Interviewer: The target is a peptidase C39 domain-containing protein from Andrewesvirinae.

Target sequence: MEKFTCFNYNPTKARIGDCVLRAITAFEYVERKLKNVEQISSEELYEKVKLGITSYGDYTLQRYFEKYLSEHGYVRVEAFNYIDNIRIRTENQLAMFCKNFNVMALALSNTHMAYVDPILGVVDTWDSRRKRLEYFYIKEEDVERLELKLTEDVDGNTNIKRVSTKENTIGYNKINGKSPIQMGLK

Starting minibinder: NKEKDILMDDLEVQKQIKQFIIKQAANRVKKAGGDKKEIKAILKLLKENIKFVDPQMAKVIGMIIENL

Modelled complex:
């Protein structure tokens, strides 16, 4: 299993249902440090992220937090059939990918979001590494830097293989309101 | 057994990552057209990328770099 780092980015350290806010705050806090952008505390960033998403609506709803993500340079990736048949289906496998390619990611399962760091592994308030992904999000600049070719089909199916030289790139959102079957949590 | 299936899935992903890293490096070496300086740079990057999925291969690549 890849690393798990237990950390709560909620300013109060409360353990509440704010995983979207915690994960995005974690990602953007690290990103700001790496890019030498004006540093603010993680507490201030959490509130900024919360206000940014809630300006659109309830931050727990995919359509609202995805609007924030799309405006902040994230792209959504279906959780399989990546470049050369790499099939990322779990947070642990995403952590394997992130470590090998020096990529930061947000892992989305049906009920949960976690931050995945190339050094720290899965960053969460509990060990969520076994959760199965619906999607993950990475920055468009990492797609370009690594020359990653993401495949998708018109109907939101995610089984298109990279055997063709003609690729659909990033940007497909599966937001039709359907939930896949949640992974077993027992 | 789900635990065995999960473990086998992770090993398969590790293999897929390794295959991608090797294929990407091989393509870049082919494009280098015999330029030893460029090939050395590609092999250094391959060594760093492969070490997490095949540390013994990383050592072999290091020896190859030293003989270029």
């Amino acid at each position: 299993m890849e690393k798990f780092t237990c950390f709560n980015y909620n300013p109060t350290k409360a353990r509440i249902g704010d995983c979207v806010l915690r994960a995005i705050t974690a990602f953007e806090y690290v990103e700001r440090k790496l890019k030498n952008v004006e540093q603010i505390s993680s507490e201030e960033l959490y509130e900024k992220v919360k206000l940014g998403i809630t300006s659109y609506g309830d931050y727990t709803l995919q359509r609202y937090f995805e609007k924030y993500l799309s405006e902040h340079g994230y792209v959504r990736v279906e959780a399989f059939n990546y470049i050369d048949n790499i099939r990322i289906r779990t947070e642990n496998q995403l952590a394997m990918f992130c470590k090998n390619f020096n990529v930061m990611a947000l892992a989305l399962s049906n009920t949960h979001m976690a931050y995945v760091d190339p050094i720290l592994g899965v960053v969460d308030t509990w060990d969520s590494r076994r959760k199965r992904l619906e999607y993950f999000y990475i920055k468009e600049e990492d797609v370009e830097r690594l020359e990653l070719k993401l495949t998708e089909d018109v109907d939101g199916n995610t089984n298109i293989k990279r055997v063709s030289t003609k690729e659909n790139t990033i940007g497909y959102n599966k937001i039709n309101g359907k939930s896949p079957i949640q992974m077993g949590l027992k | 057994n789900k635990e065995k299936d999960i473990l086998m899935d992770d090993l398969e992903v590790q293999k897929q990552i390794k295959q991608f890293i090797i294929k990407q490096a091989a393509n870049r070496v082919k494009k280098a057209g015999g330029d030893k300086k460029e090939i050395k740079a590609i092999l250094k990057l391959l060594k760093e990328n492969i070490k997490f999925v095949d540390p013994q291969m990383a050592k072999v690549i290091g020896m190859i770099i030293e003989n270029l």

Designer: All structures and binding outcomes here are predicted from modelled interfaces, not measured.

Interviewer: In the binder, D10 hydrogen-bonds to target N92 and Q93 and rests against M96, K23 forms a salt bridge with target D84, and F52 lies against target K99 and N100. Should I expect D10->F, K23->R and F52->Q to leave binding intact, or change it?

Designer: The prediction changes for the worse, and the mutant has no reliable pose. Phenylalanine cannot make aspartate's hydrogen bonds, which may matter, but any of the three mutations could be responsible.

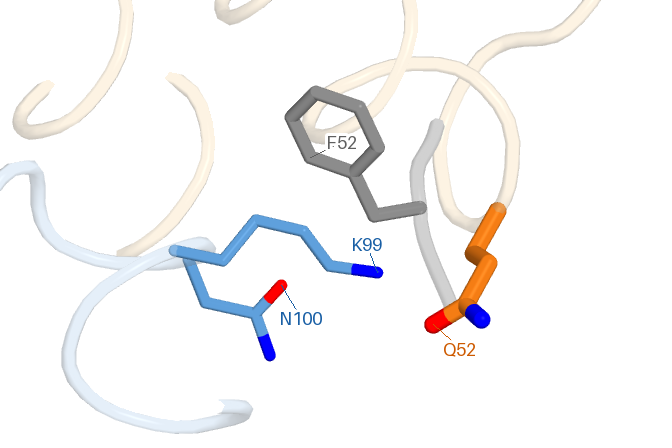
F52->Q beside target K99 and N100, with the old side chain gray, the new one orange and target residues blue. Only one of the repeated predictions is pictured each time, with dashes for its possible hydrogen bonds; the description keeps to bonds found in a majority of the models.

Interviewer: Binder Q16 touches target N85 and I86 and hydrogen-bonds to the backbone of N85 and R87. Would Q16->Y with D10->H be a gain or a loss?

Designer: A predicted loss, again without a dependable pose. Rings may fit poorly where those polar side chains were bonding. The starting design stays.

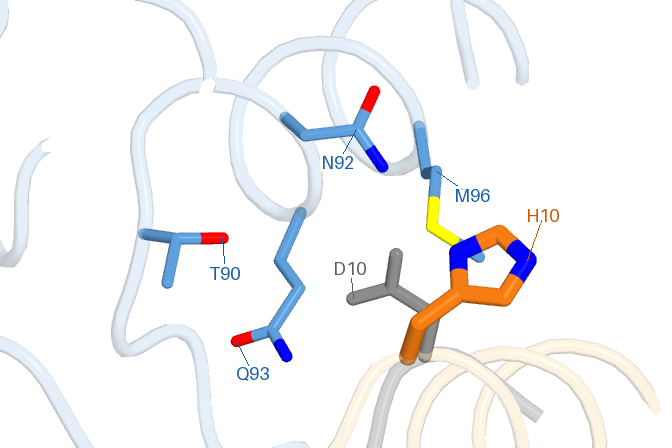
D10->H, overlaid on the earlier pose, near target N92, Q93 and M96.

Interviewer: On the binder's first helix, D9 grazes target R89 and Q93, and I21 leans on target F101. What is the impact of D9->S with I21->H?

Designer: Predicted binding strength increases, making this the best design so far. S9 hydrogen-bonds to target R89 and Q93, while H21 keeps F101 and adds Y172. Binder F20 leaves target I86 and gains Y172 and I175. The small hydroxyl and the new ring plausibly suit these polar and aromatic patches, though their effects cannot be separated.

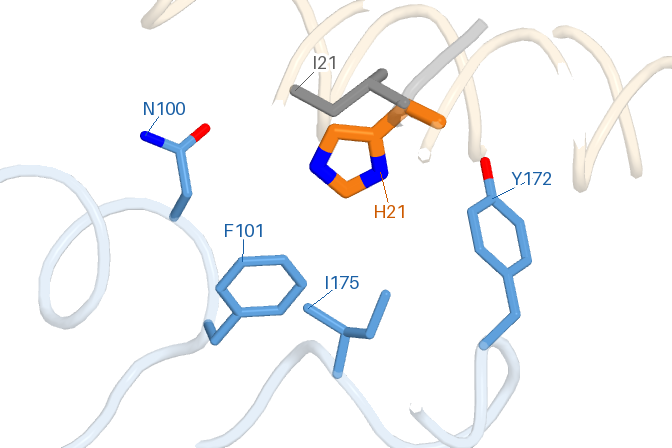
I21->H near target N100, F101, Y172 and I175.

Interviewer: Binder Q14 only brushes target M96, while F20 sits against target D84, F101, I170, Y172 and I175. What verdict would you give Q14->L with F20->L?

Designer: Very unfavourable; predicted binding falls sharply and no clear pose emerges. Leucine may fill this version of the site around F20 less well, but the pair does not isolate that.

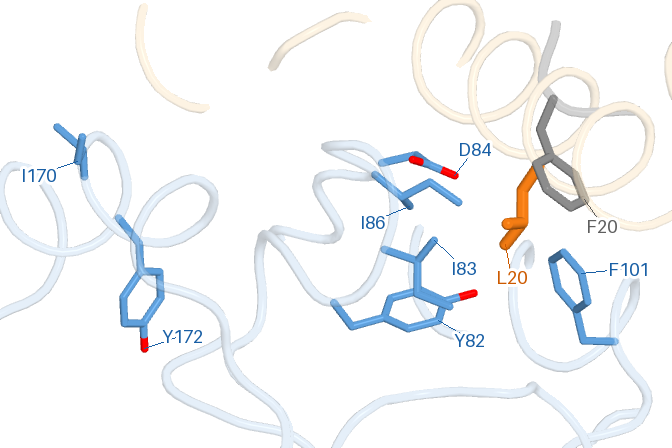
F20->L among target D84, I86, F101, I170 and Y172.

Interviewer: Binder D10 still bonds to target N92 and Q93. Should I expect D10->I with F20->D to preserve binding, or change it?

Designer: The prediction is much worse, with no trustworthy pose. Isoleucine's side chain cannot hydrogen-bond, and aspartate brings negative charge to a largely hydrophobic patch beside the target's acidic D84. Both are probably costly.

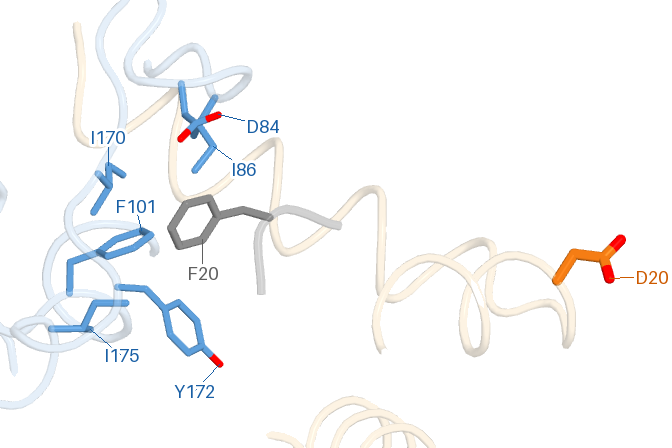
F20->D, overlaid on the earlier pose, near target D84, F101 and Y172.

Interviewer: P55 and A58, on the binder's second helix, make no lasting contact with the target. Would P55->E with A58->D be a gain or a loss?

Designer: A large predicted gain, and both carry forward. Neither new residue holds a steady contact, but the pose shifts. Binder I6 meets target R130, and F20 trades target I170, Y172 and I175 for I86 and L148. Replacing proline or adding negative charge might alter how the helices sit, though the contacts do not reveal the cause.

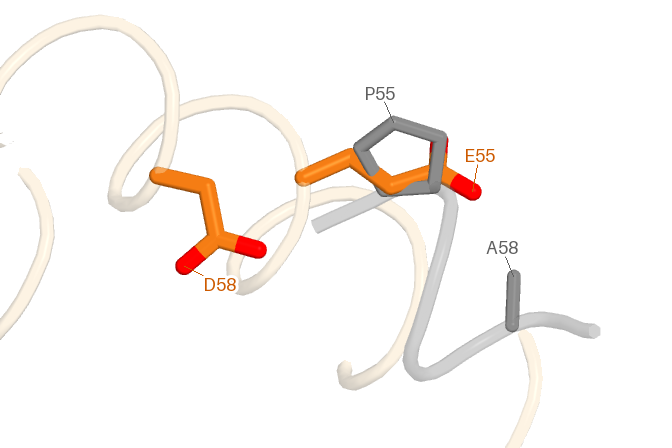
P55->E and A58->D, with no target residue close enough to draw.

Interviewer: Binder L7 just reaches target R130, and Q14 now rests on target M96. How do L7->E and Q14->V affect binding strength?

Designer: It decreases steeply in the prediction, and the pose is uncertain. Valine favours helices less than glutamine does, and losing leucine could loosen the binder's own packing, but these are guesses.

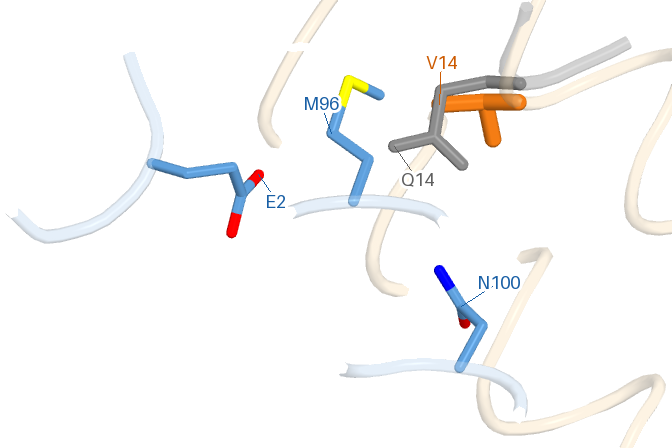
Q14->V near target E2, M96 and N100.

Interviewer: Binder I17 nestles among target I86, M96, N100 and F101, and Q24 hydrogen-bonds to the backbone of target L146. What is your verdict on I17->L with Q24->T?

Designer: Strongly unfavourable; computed binding goes down. The pose moves, L17 loses target N100, and T24 gives up the backbone bond, merely grazing target R162. Binder Q56 also loses its hydrogen bond to N100. Isoleucine's shape and glutamine's reach may both matter.

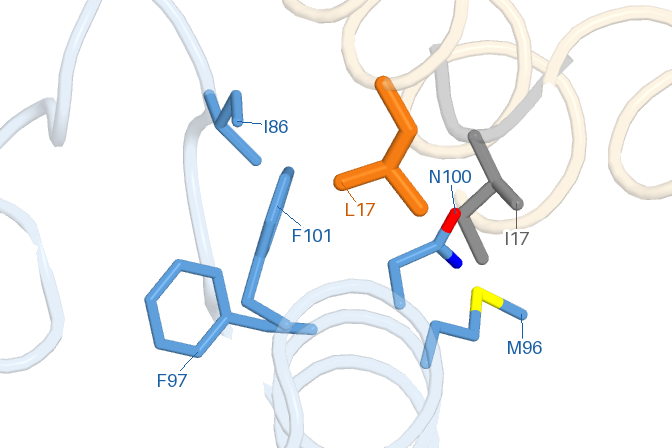
I17->L among target I86, M96, F97, N100 and F101.

Interviewer: Binder S9 bonds to target R89 and Q93, and F20 contacts target I86, F101 and L148. Should I expect S9->D with F20->W to leave binding intact?

Designer: It is predicted to change for the worse. D9 forms a salt bridge with target R87 and bonds to Q93, while W20 bonds to target D84 and reaches I170 and Y172. But the pose shifts, pulling binder H21 off target F101, Q24 off L146 and K31 off E147. The bulkier ring may displace the helix, costing more than the new contacts return.

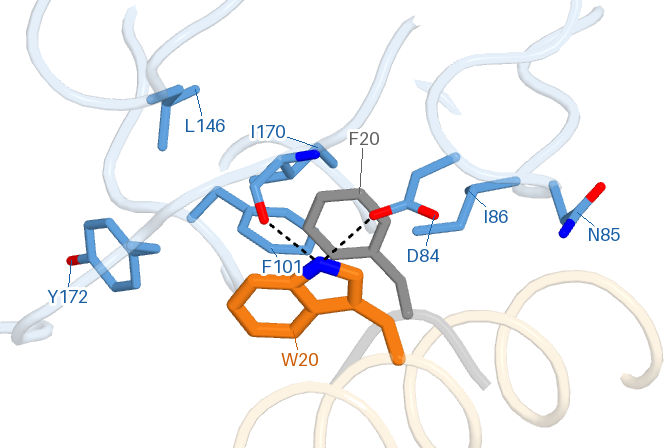
F20->W among target D84, I86, F101, I170 and Y172.

Interviewer: Binder Q16 touches target I86 and bonds to the R87 backbone, E38 has no regular partner, and F52 lies on target K99 and N100. Would Q16->R, E38->R and F52->I be a gain or a loss?

Designer: A large predicted loss, leaving no convincing pose. Arginine near target R87 might be repelled, and isoleucine lacks F52's flat face, but neither is tested alone.

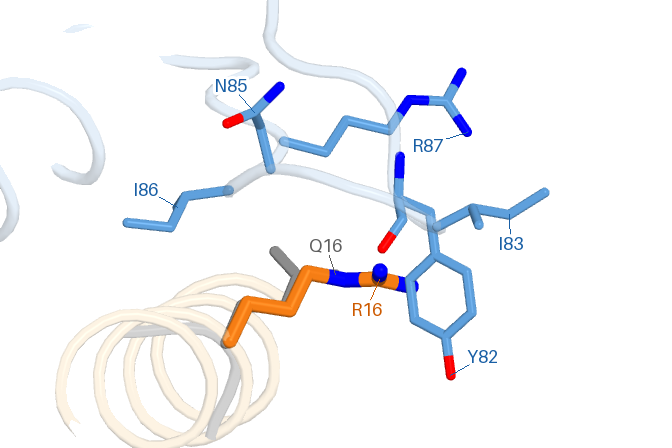
Q16->R, overlaid on the earlier pose, near target N85, I86 and R87.

Interviewer: Binder K31 forms a salt bridge with target E147, and M63 skims target M1. What is the impact of K31->Y with M63->W?

Designer: Predicted binding strength decreases greatly, with no settled pose. Tyrosine cannot supply the charge pairing, and tryptophan may crowd its surroundings.

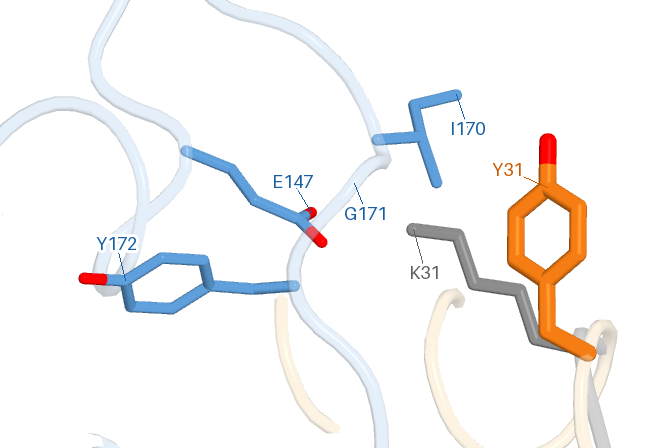
K31->Y, overlaid on the earlier pose, near target E147 and Y172.

Interviewer: Binder K23 now touches target D84 only lightly. What verdict would you give K23->Q with K31->F?

Designer: Very unfavourable; predicted binding drops and the pose is unreliable. Both mutations remove positive charge near acidic target residues. The shared loss of K31 in these two mutants suggests its salt bridge matters.

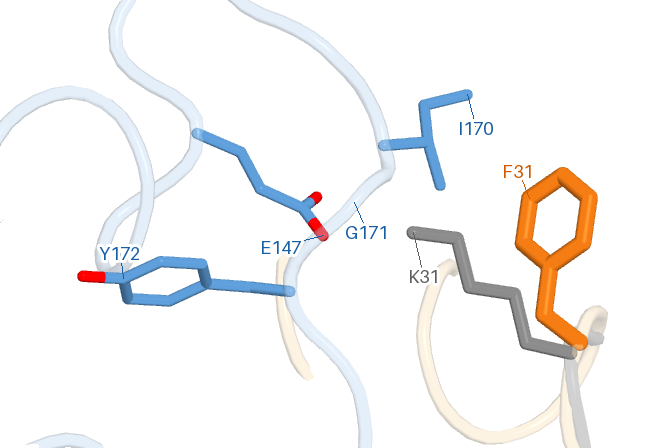
K31->F, overlaid on the earlier pose, near target E147 and Y172.

Interviewer: Binder Q14 rests on target M96, while K59 and I65 have no stable target contacts. Should I expect Q14->L, K59->E and I65->L to preserve binding, or change it?

Designer: The prediction changes for the better, so this becomes the best design so far. L14 lies against M96, binder V13 loses its contact there, and E59 and L65 still have no steady partners. Leucine plausibly suits methionine's nonpolar surface, but the credit belongs to the trio. Its earlier poor showing came with F20->L in a different design.

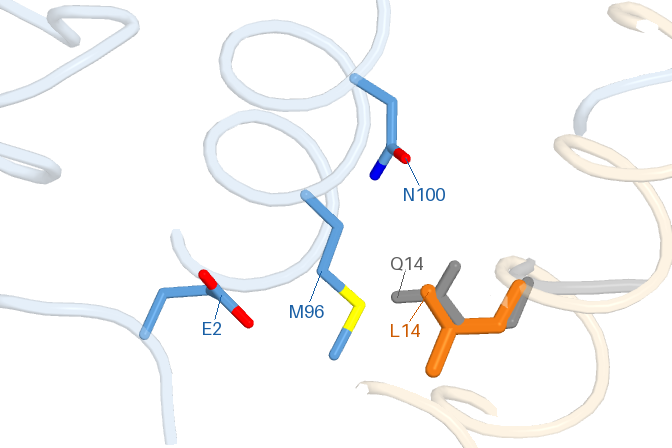
Q14->L near target E2, M96 and N100.

Interviewer: Binder D5 makes no consistent contact, and F20 touches target D84, I86, F101 and L148. Would D5->E with F20->L be a gain or a loss?

Designer: Neither; predicted binding is about level, so the mutations are not kept. E5 remains unengaged and L20 loses only L148, while binder H21 bonds to target N100 and Q24 meets target F101, perhaps compensating. L14 and L20 coexist here, so their earlier cost seems to depend on the rest of the binder.

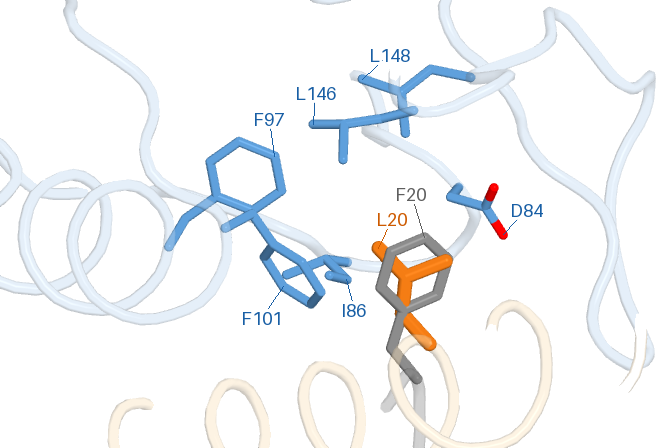
F20->L among target D84, I86, F101 and L148.

Interviewer: Binder E3 forms a salt bridge with target R130, and Q56 touches target K99 and hydrogen-bonds to N100. How do E3->G and Q56->M affect binding strength?

Designer: It is predicted to decrease sharply, without a credible pose. Glycine removes the charge and may fray the helix, while methionine cannot replace the amide's hydrogen bonding.

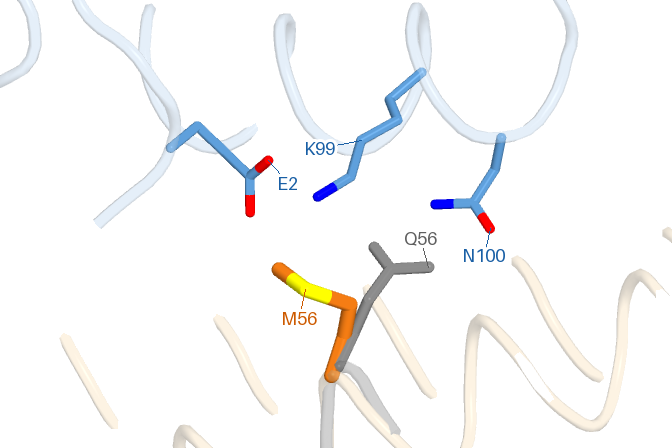
Q56->M, overlaid on the earlier pose, near target E2, K99 and N100.

Interviewer: Which design comes out best overall?

Designer: The one carrying D9->S, Q14->L, I21->H, P55->E, A58->D, K59->E and I65->L. Its predicted binding is far better than the starting design's, and its modelled interface is confident.

Final sequence: NKEKDILMSDLEVLKQIKQFHIKQAANRVKKAGGDKKEIKAILKLLKENIKFVDEQMDEVIGMILENL

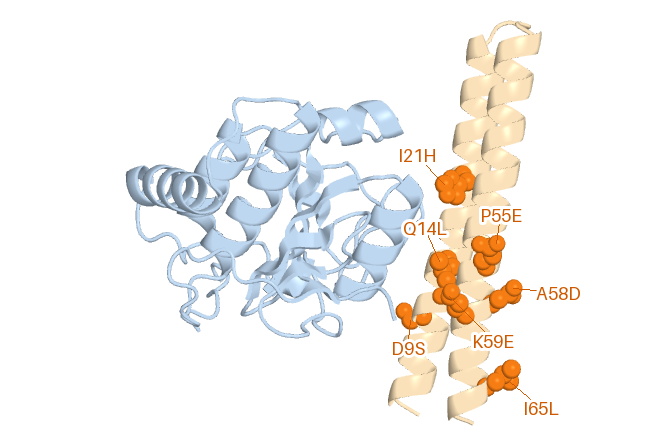
The final complex, with the target pale blue, the binder pale orange and the mutated side chains as orange spheres.

Interviewer: What does this target want from a binder?

Designer: The predictions favour a helix presenting hydrophobic side chains to target I86, M96 and F101. Binder L14 and I17 serve here, with phenylalanine at 20, where leucine is tolerated in the later design. H21 adds a ring against F101.

Around that centre they favour hydrogen bonding: binder S9 and D10 with target Q93, D10 also with N92, and Q16 and Q24 with the backbone of target R87 and L146. At the edges, binder E3, K23 and K31 pair with target R130, D84 and E147. The second helix offers F52 and Q56 to target K99 and N100, and the best predictions have acidic residues at binder 55, 58 and 59, despite no steady contacts.

They argue against aspartate or tryptophan at binder 20, nonpolar or ring replacements for D10, bulkier residues at 16, shortening Q24, and removing the charge at 3 or 31. Since every mutant combines mutations, each of these position-level preferences remains an inference.